# Binding a mixed hydrophobic and acidic surface on an AsnC family regulator

The target is an AsnC family transcriptional regulator from Alphaproteobacteria. Its site sets greasy side chains among acidic and polar ones, so a binder must cover the former without stranding charges or exposed backbone groups away from water. All structures and outcomes here come from a structure prediction model, and real binding may differ.

Target sequence: MTATLDTIDVRILEALQEDAGRSVADIAEIVGLTPSPCWRRIRRLETEGIIKRRSVQLDRRAIGLMFTAYLEVKIQPARKANYEKFESAIQSFKEVTEAATMTGPYDYLLKVVTPDIDSYNDFMYEKMIPLDVVGDFRTSVQIRNVKEGRGLPLNHIED

Starting binder, a 91-residue minibinder: HKDRKKRLRRFFDEALKIIRKMLKEVEKGEGKGDDDDDEIIFRRYLKFLRNQFRFYRSTASDSEERLELAEEMLLSRLRRLAKLLRRRRRR

Computed backbone of the complex, before any changes:
């Protein structure tokens, strides 16, 4: 059976993306259910893998992470083993909060978050430069965070 | 801020001259079998700085905020380079 999201499922997901700590009773009240059918929908969404895990979002300024950069990485030579080596190496770098493969002239785009510019350059020298599979790096610094999202959009789902 | 953009461009040009000269010197010793990991990493760092300074120099931005950030990044990288040069001179 293919998982199909209805309007109630979408409202449950919106409520959870707004505050992952909401109780089943609170969510049920928001969506117009009693707790038992609400709990069963949440369990199904978890079982089907639509809800992967619950997490908290932190304010970077409040914890002293004042610098964000987007790092483009080009792998050289362009071999499967070198891509795998790079991907494996960056898993342990706590400074890298997101990483994706990209079309275009660079192979990867990384989001790197550090306390300041000096610590970013320490990260580059100590962790990224030693990676022998990388042919080029390009840093673009985030000046301001213009939009803070609370989750994935759900408005494409119709009842 | 036209003057600031010109001053920053001169800083990048001077920094690039220094980095290119260092790369020439390091590449003269390349392949003689005495390169250790620190020397290889230092050469990669010089190449990274060269490429990044070219990128920042070619920026067409007139934003004062972007110019200040580019200058701060340049200074941070030059400070690290100075530390690395002191380490290389230890006996």
């Amino acid at each position: 059976m293919t998982a199909t999201l209805d309007t109630i499922d979408v409202r449950i997901l919106e409520a959870l993306q707004e505050d992952a700590g909401r109780s089943v009773a609170d969510i049920a009240e928001i969506v117009g259910l009693t707790p038992s059918p609400c709990w069963r929908r949440i369990r199904r969404l978890e079982t089907e893998g639509i809800i992967k895990r619950r997490s908290v979002q932190l304010d970077r300024r409040a914890i002293g992470l004042m610098f964000t950069a987007y790092l483009e990485v080009k792998i050289q030579p362009a071999r499967k083993a070198n891509y795998e080596k790079f991907e494996s190496a960056i898993q342990s770098f706590k400074e890298v909060t997101e990483a994706a493969t990209m079309t275009g002239p660079y192979d990867y785009l990384l989001k790197v978050v550090t306390p300041d510019i000096d610590s970013y350059n320490d990260f580059m020298y100590e962790k990224m430069i030693p990676l022998d599979v990388v042919g080029d790096f390009r840093t673009s610094v985030q000046i301001r965070n213009v939009k803070e999202g609370r989750g994935l959009p759900l408005n494409h789902i119709e009842d | 801020h036209k003057d600031r953009k010109k001053r920053l461009r001169r800083f990048f040009d001077e920094a690039l001259k220094i980095i290119r000269k260092m790369l020439k010197e390091v590449e003269k010793g390349e392949g003689k079998g005495d390169d250790d990991d620190d020397e290889i990493i230092f050469r990669r760092y010089l190449k990274f700085l060269r490429n990044q300074f070219r990128f920042y120099r070619s920026t067409a931005s007139d934003s004062e905020e972007r110019l200040e950030l580019a200058e701060e990044m340049l200074l941070s990288r030059l400070r690290r380079l100075a530390k690395l040069l002191r380490r290389r001179r230890r006996r």

The binder's second helix crosses target Met124, Tyr125, Ile129 and the strand around Phe137. Its third helix runs from target Ile143, Val141 and Ile117 past Asp118, Asn121 and Asp122. Every mutation is in the binder, and each variant is built on and compared with the incumbent, the best design up to that point.

## 1. p.Arg44Lys + p.Arg77Met + p.Arg80Glu

The modelled interface holds level, and the starting design stays. Lys44 still touches target Ile129 but loses arginine's contact with Asp132 and its hydrogen bond to the Pro130 backbone. Met77 gives up the hydrogen bond to target Asn121. Glu80 replaces a salt bridge to target Asp122 with a like charge, while binder Lys83 pairs with that aspartate instead. Gains and losses may cancel.

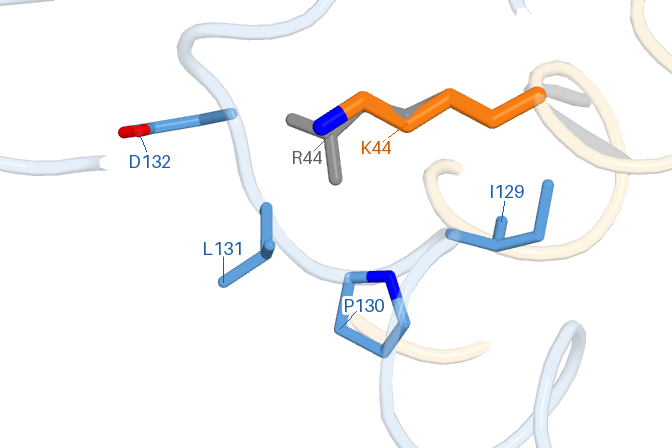
p.Arg44Lys beside target Ile129, Pro130 and Asp132, with the old side chain gray, the new one orange and target residues blue. Here and below, any dashes link polar atoms that lie close in one sampled model; a bond that most other predictions lack is treated as absent in the text.

## 2. p.Tyr45Ile + p.Leu69Ile + p.Glu72Val

The modelled interface deteriorates, so the variant is dropped. Ile45 keeps target Tyr125 and Ile129, Ile69 adds Ile143 to Val141, and Val72 stays against Ile117. Nearby, binder Ile41 loses target Tyr125 and binder Arg44 changes backbone partners. All three new residues are beta-branched, which helices tend to disfavor, and isoleucine covers less surface than tyrosine. Either effect could contribute.

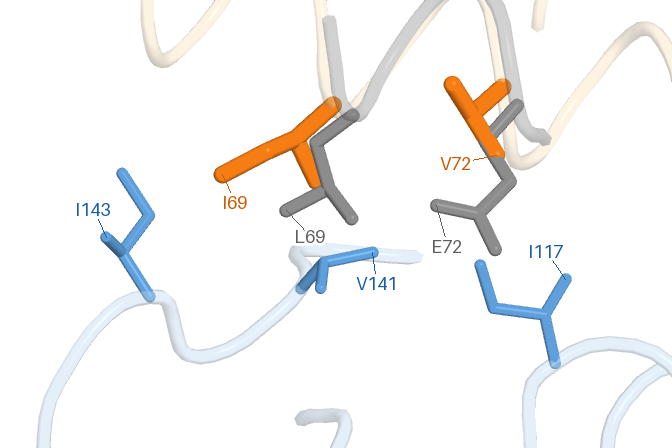
p.Leu69Ile + p.Glu72Val with target Ile117, Val141 and Ile143.

## 3. p.Arg80Val

No appreciable change in affinity is expected, and the incumbent remains. Valine, on the third helix, cannot form arginine's salt bridge to target Asp122, but it retains Tyr125 and touches Asn121. The bridge therefore seems dispensable, perhaps because an exposed ion pair gains little over solvation by water.

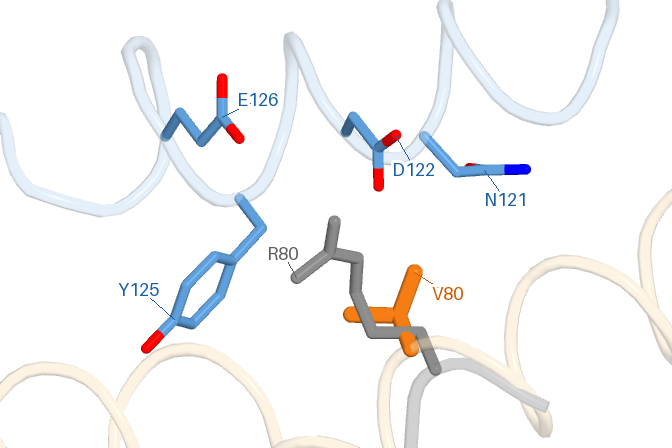
p.Arg80Val near target Asn121, Asp122 and Tyr125.

## 4. p.Arg66His + p.Glu72Arg + p.Arg80Glu

These mutations are expected to reduce affinity and are not kept. His66 preserves the contact with target Ile143, Arg72 only grazes Ile117, and Glu80 again faces Asp122. Binder Glu65 gains a salt bridge to target Arg144. Repulsion at position 80 is a plausible cost, but Glu80 also occurs in the neutral variant 1, so its effect may depend on its neighbors.

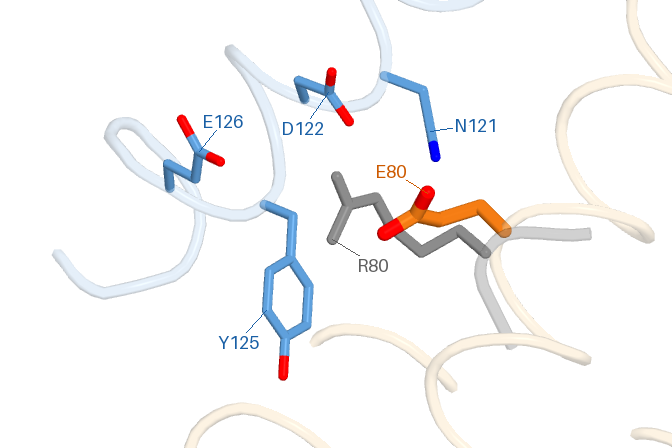
p.Arg80Glu near target Asp122, Tyr125 and Glu126.

## 5. p.Arg77Ser

The modelled interface improves, making this the new incumbent. Arginine's hydrogen bond to target Asn121 disappears, and serine hardly reaches that residue. Elsewhere, binder Met73 gains target Val141 and binder Arg44 adds a hydrogen bond to the target Ile129 backbone. One reading is that confining a long, charged side chain here costs more than its hydrogen bond repays.

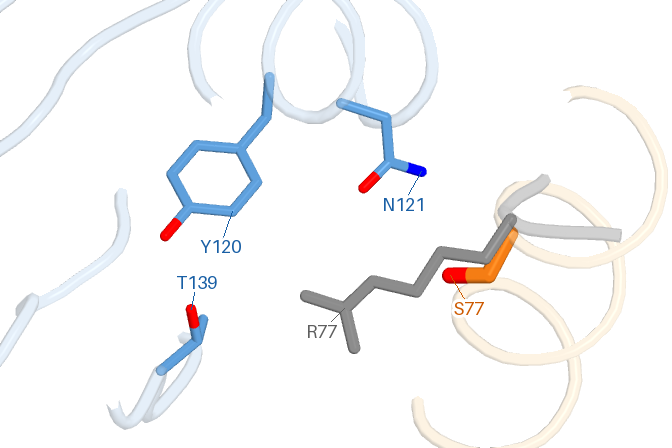
p.Arg77Ser with target Tyr120, Asn121 and Thr139.

## 6. p.Leu84Glu

Predicted affinity is essentially unchanged, and leucine stays. Near the end of the third helix, glutamate keeps leucine's contact with target Tyr125 and adds a hydrogen bond to it, while binder Arg80 loses some packing against target Asp122. This edge of the interface seems to accept either a polar or a hydrophobic side chain.

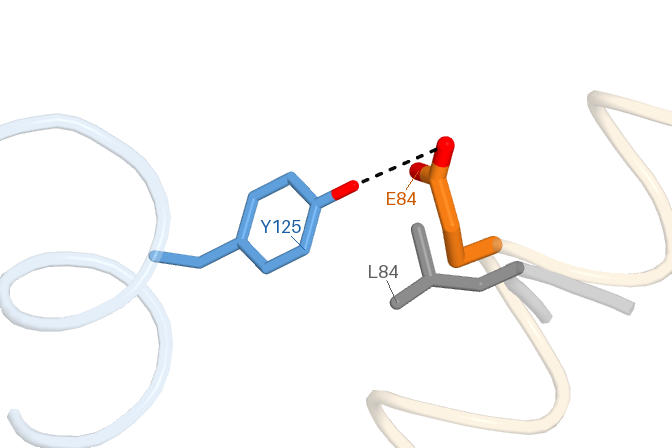
p.Leu84Glu beside target Tyr125.

## 7. p.Ser77Gly

The modelled interface is about as good as before, so serine is retained. Glycine, like serine, makes only marginal contact with target Asn121. Since removing the hydroxyl costs nothing evident, the gain in variant 5 probably comes from losing arginine.

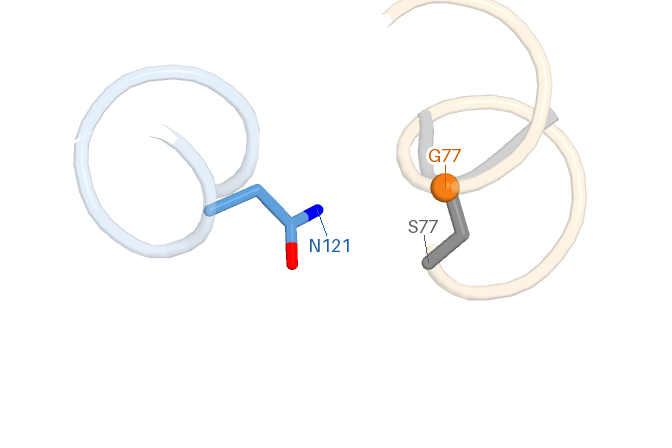
p.Ser77Gly opposite target Asn121.

## 8. p.Val26Ala + p.Leu69Ile + p.Leu75Lys

Affinity is expected to stay much the same, and none of the three is adopted. Binder positions 26, on the first helix, and 75, on the third, have no lasting target contact before or after. Ile69 covers target Val141 and Ile143 just as leucine does in the incumbent, making it a less likely cause of the decline in variant 2.

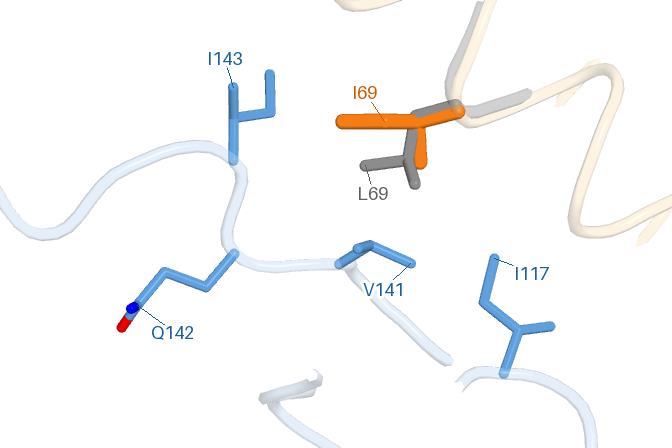
p.Leu69Ile with target Ile117, Val141 and Ile143.

## 9. p.Ser77Met

Methionine leaves the modelled interface on a par with the incumbent, which stays. It scarcely meets target Asn121, and binder Gln52 loses its hydrogen bond to the target Thr139 side chain. Because a long, neutral residue does as well as serine, arginine's drawback is more likely its charged, bulky tip than its length.

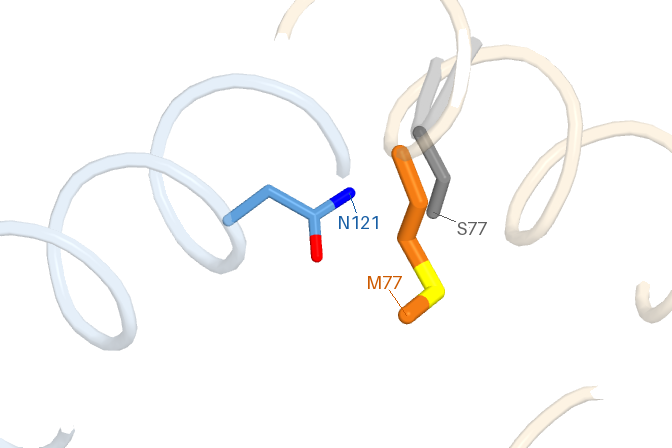
p.Ser77Met opposite target Asn121.

## 10. p.Phe55Tyr + p.Tyr56Asp + p.Arg80Lys

This combination is expected to enhance affinity and becomes the incumbent. On the second helix, Tyr55 lies against target Arg138 as phenylalanine does, and Asp56 gives up tyrosine's glancing contacts with target Thr139 and Val141. Lys80 preserves the salt bridge to target Asp122 and the contact with Tyr125. Binder Gln52 loses its hydrogen bond to the target Thr139 side chain. Shedding a poorly engaged aromatic ring might help, but the contacts offer no clear explanation, and no single mutation can take the credit.

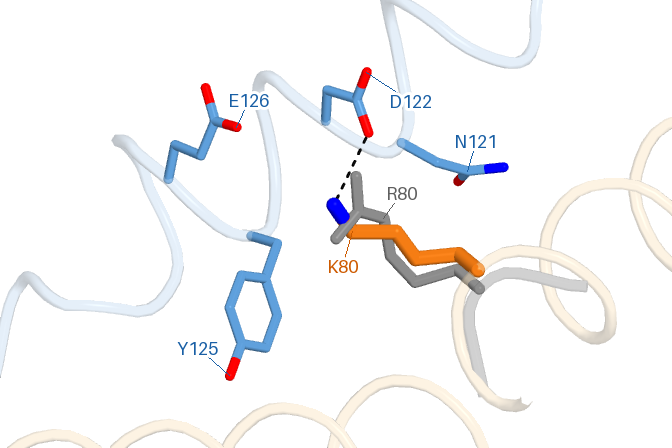
p.Arg80Lys near target Asn121, Asp122 and Tyr125.

## 11. p.Arg66Glu

The charge reversal makes no real difference to the modelled interface and is not carried forward. Early in the third helix, glutamate rests against target Ile143 as arginine does. The contact presumably uses the hydrocarbon stem that both share, leaving the charged tip in water.

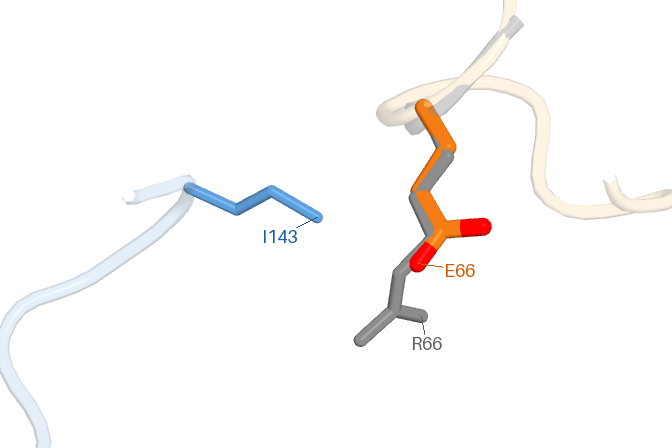
p.Arg66Glu beside target Ile143.

## 12. p.Ser77Met

On the updated incumbent, predicted affinity again holds steady, and serine remains. Neither residue does more than brush target Asn121. Methionine's extra hydrophobic surface apparently finds nothing useful to cover, even with lysine now a helical turn away at binder position 80.

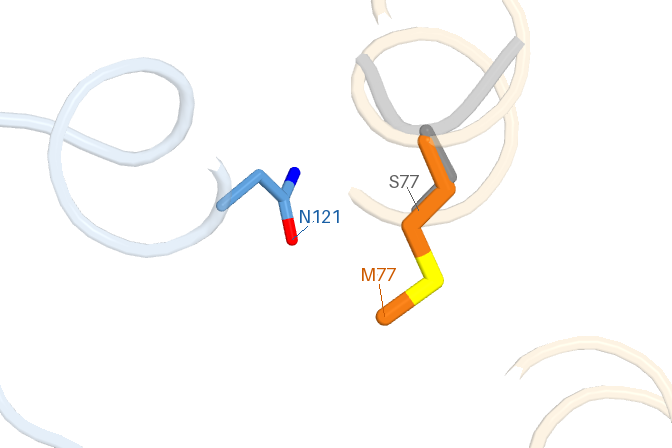
p.Ser77Met with target Asn121.

## 13. p.Arg9Lys + p.Arg79Lys + p.Leu84Glu

The modelled interface deteriorates sharply, and the variant is rejected. The binder can no longer be placed reliably, so its new contacts are unknown. In the incumbent, Arg9 lies on the first helix without a persistent target partner, Arg79 forms a salt bridge with target Asp118, and Leu84 touches target Tyr125.

Glu84 alone is tolerated in variant 6, which casts suspicion on position 79: lysine keeps the charge but lacks arginine's reach and planar hydrogen-bonding group. An effect of Lys9 on the fold, or of Glu84 in this newer background, remains possible.

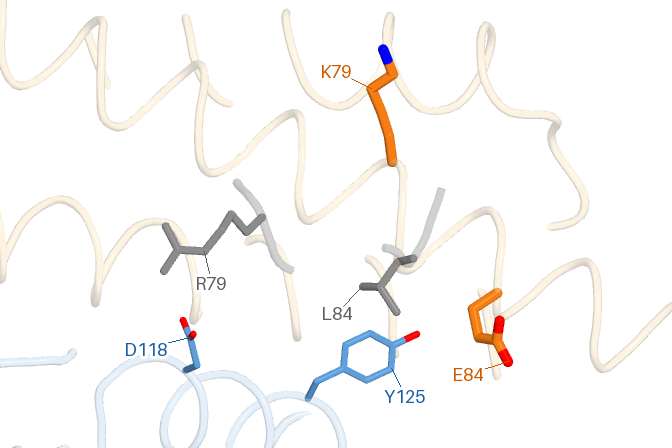
p.Arg79Lys + p.Leu84Glu near target Asp118 and Tyr125, with the variant superimposed on the incumbent's pose.

## 14. p.Phe48Tyr

The expected affinity hardly moves, so phenylalanine stays. Either ring, projecting from the second helix, sits against target Met124, Ile129 and Phe137. Tyrosine adds a hydrogen bond to target Thr139, which may only repay the cost of taking its hydroxyl out of water.

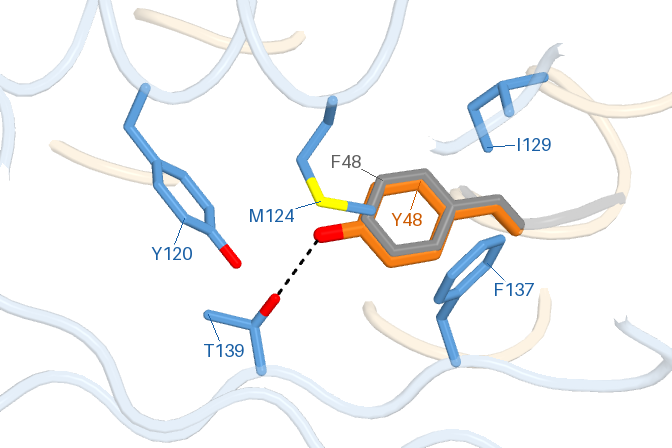
p.Phe48Tyr among target Met124, Ile129, Phe137 and Thr139.

## 15. p.Glu72Arg

The modelled interface neither improves nor deteriorates, and the incumbent stands. Glutamate only skims target Ile117 in this background, whereas arginine lies against it. Either charge seems acceptable at this third-helix position, suggesting that Arg72 alone does not account for variant 4.

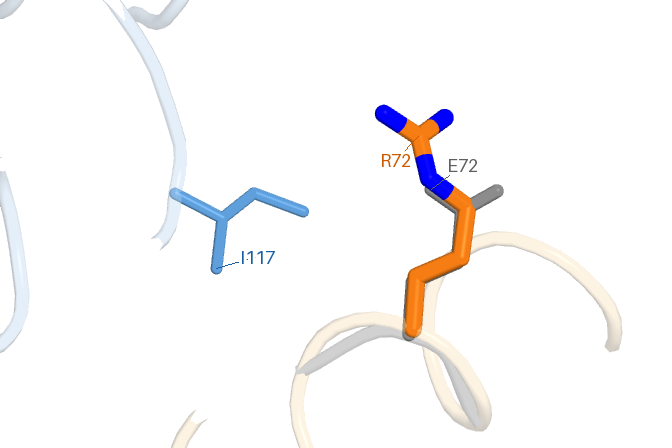
p.Glu72Arg beside target Ile117.

## 16. p.Ile41Met + p.Met73Arg + p.Leu84Tyr

Reduced affinity is predicted, and the set is discarded. Met41 adds target Ile129 to Tyr125 and Pro130, and Tyr84 keeps target Tyr125. Arg73 retains target Ile117 and Val141 but loses Phe67. Binder Tyr45 also loses target Ile129, and binder Ser76 loses Ile117. Placing a charge in methionine's hydrophobic seat is the likeliest cost, although that mutation is not tested alone.

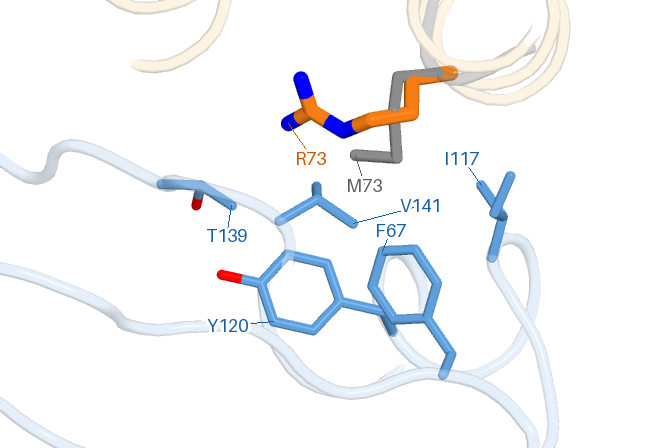
p.Met73Arg among target Phe67, Ile117 and Val141.

## 17. p.Lys47Arg

The modelled interface is effectively unaltered, and lysine is kept. Although position 47 lies on the second helix next to binder Phe48, neither side chain engages the target consistently. The swap also preserves the charge.

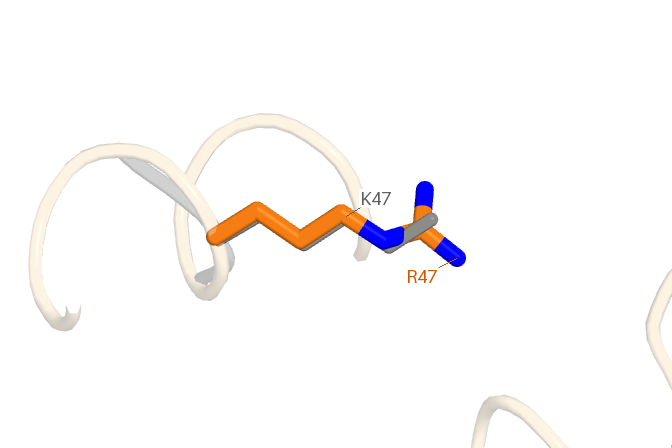
p.Lys47Arg, with no target residue near enough to draw.

## 18. p.Arg88Ile

Expected affinity is comparable to the incumbent's, and arginine stays. Near the binder's C terminus, neither residue makes sustained contact with the target, so the added hydrophobic surface has no partner to cover.

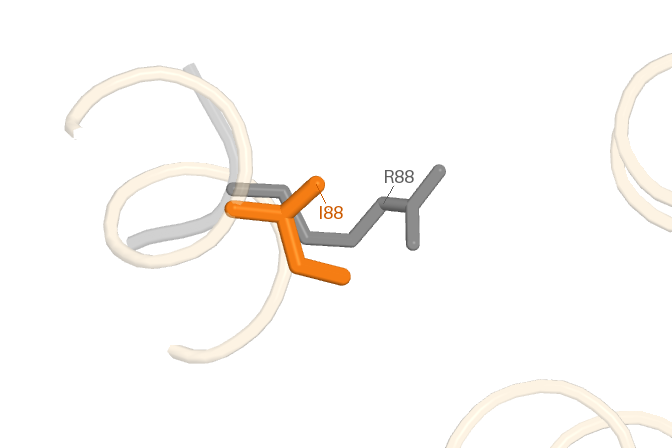
p.Arg88Ile, with no target residue within drawing range.

## The resulting design and what the site favors

The best design is variant 10, carrying p.Phe55Tyr + p.Tyr56Asp + p.Arg77Ser + p.Arg80Lys. Its interface is confidently modelled and greatly improved over the start.

Final sequence: HKDRKKRLRRFFDEALKIIRKMLKEVEKGEGKGDDDDDEIIFRRYLKFLRNQFRYDRSTASDSEERLELAEEMLLSSLRKLAKLLRRRRRR

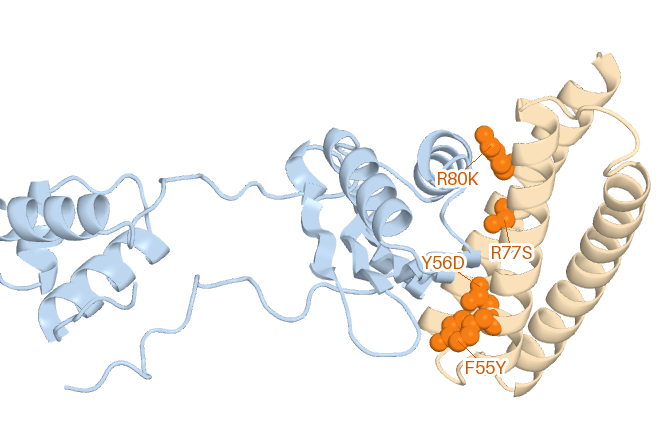
The whole final complex, with the target pale blue, the binder pale orange and side chains that differ from the start as orange spheres.

The predictions favor hydrophobic cover in two areas. Binder Ile41, Tyr45 and an aromatic ring at 48 lie over the patch formed by target Met124, Tyr125, Ile129, Pro130 and Phe137. Binder Met73 and leucine or isoleucine at 69 cover the patch formed by target Phe67, Ile117 and Val141.

Around these, the favored design joins binder Arg44 to the target loop backbone, Asn51 to target Asp136, Gln52 to the target Thr139 backbone, and Ser76 to target Asp118 and Asn121. Most of these bonds are not tested individually. Binder Arg79, paired with target Asp118, is prudent to keep, and Tyr55, Asp56 and Lys80 are supported as a set.

Binder position 77 does better in the models with serine, glycine or methionine than with arginine, while positions 66 and 72 accept either charge. On weaker evidence from combined mutations, the predictions argue against a charge at 73, an acid at 80 and several beta-branched substitutions at once. An added hydrogen bond, as at 48 or 84, is not enough by itself to raise predicted affinity.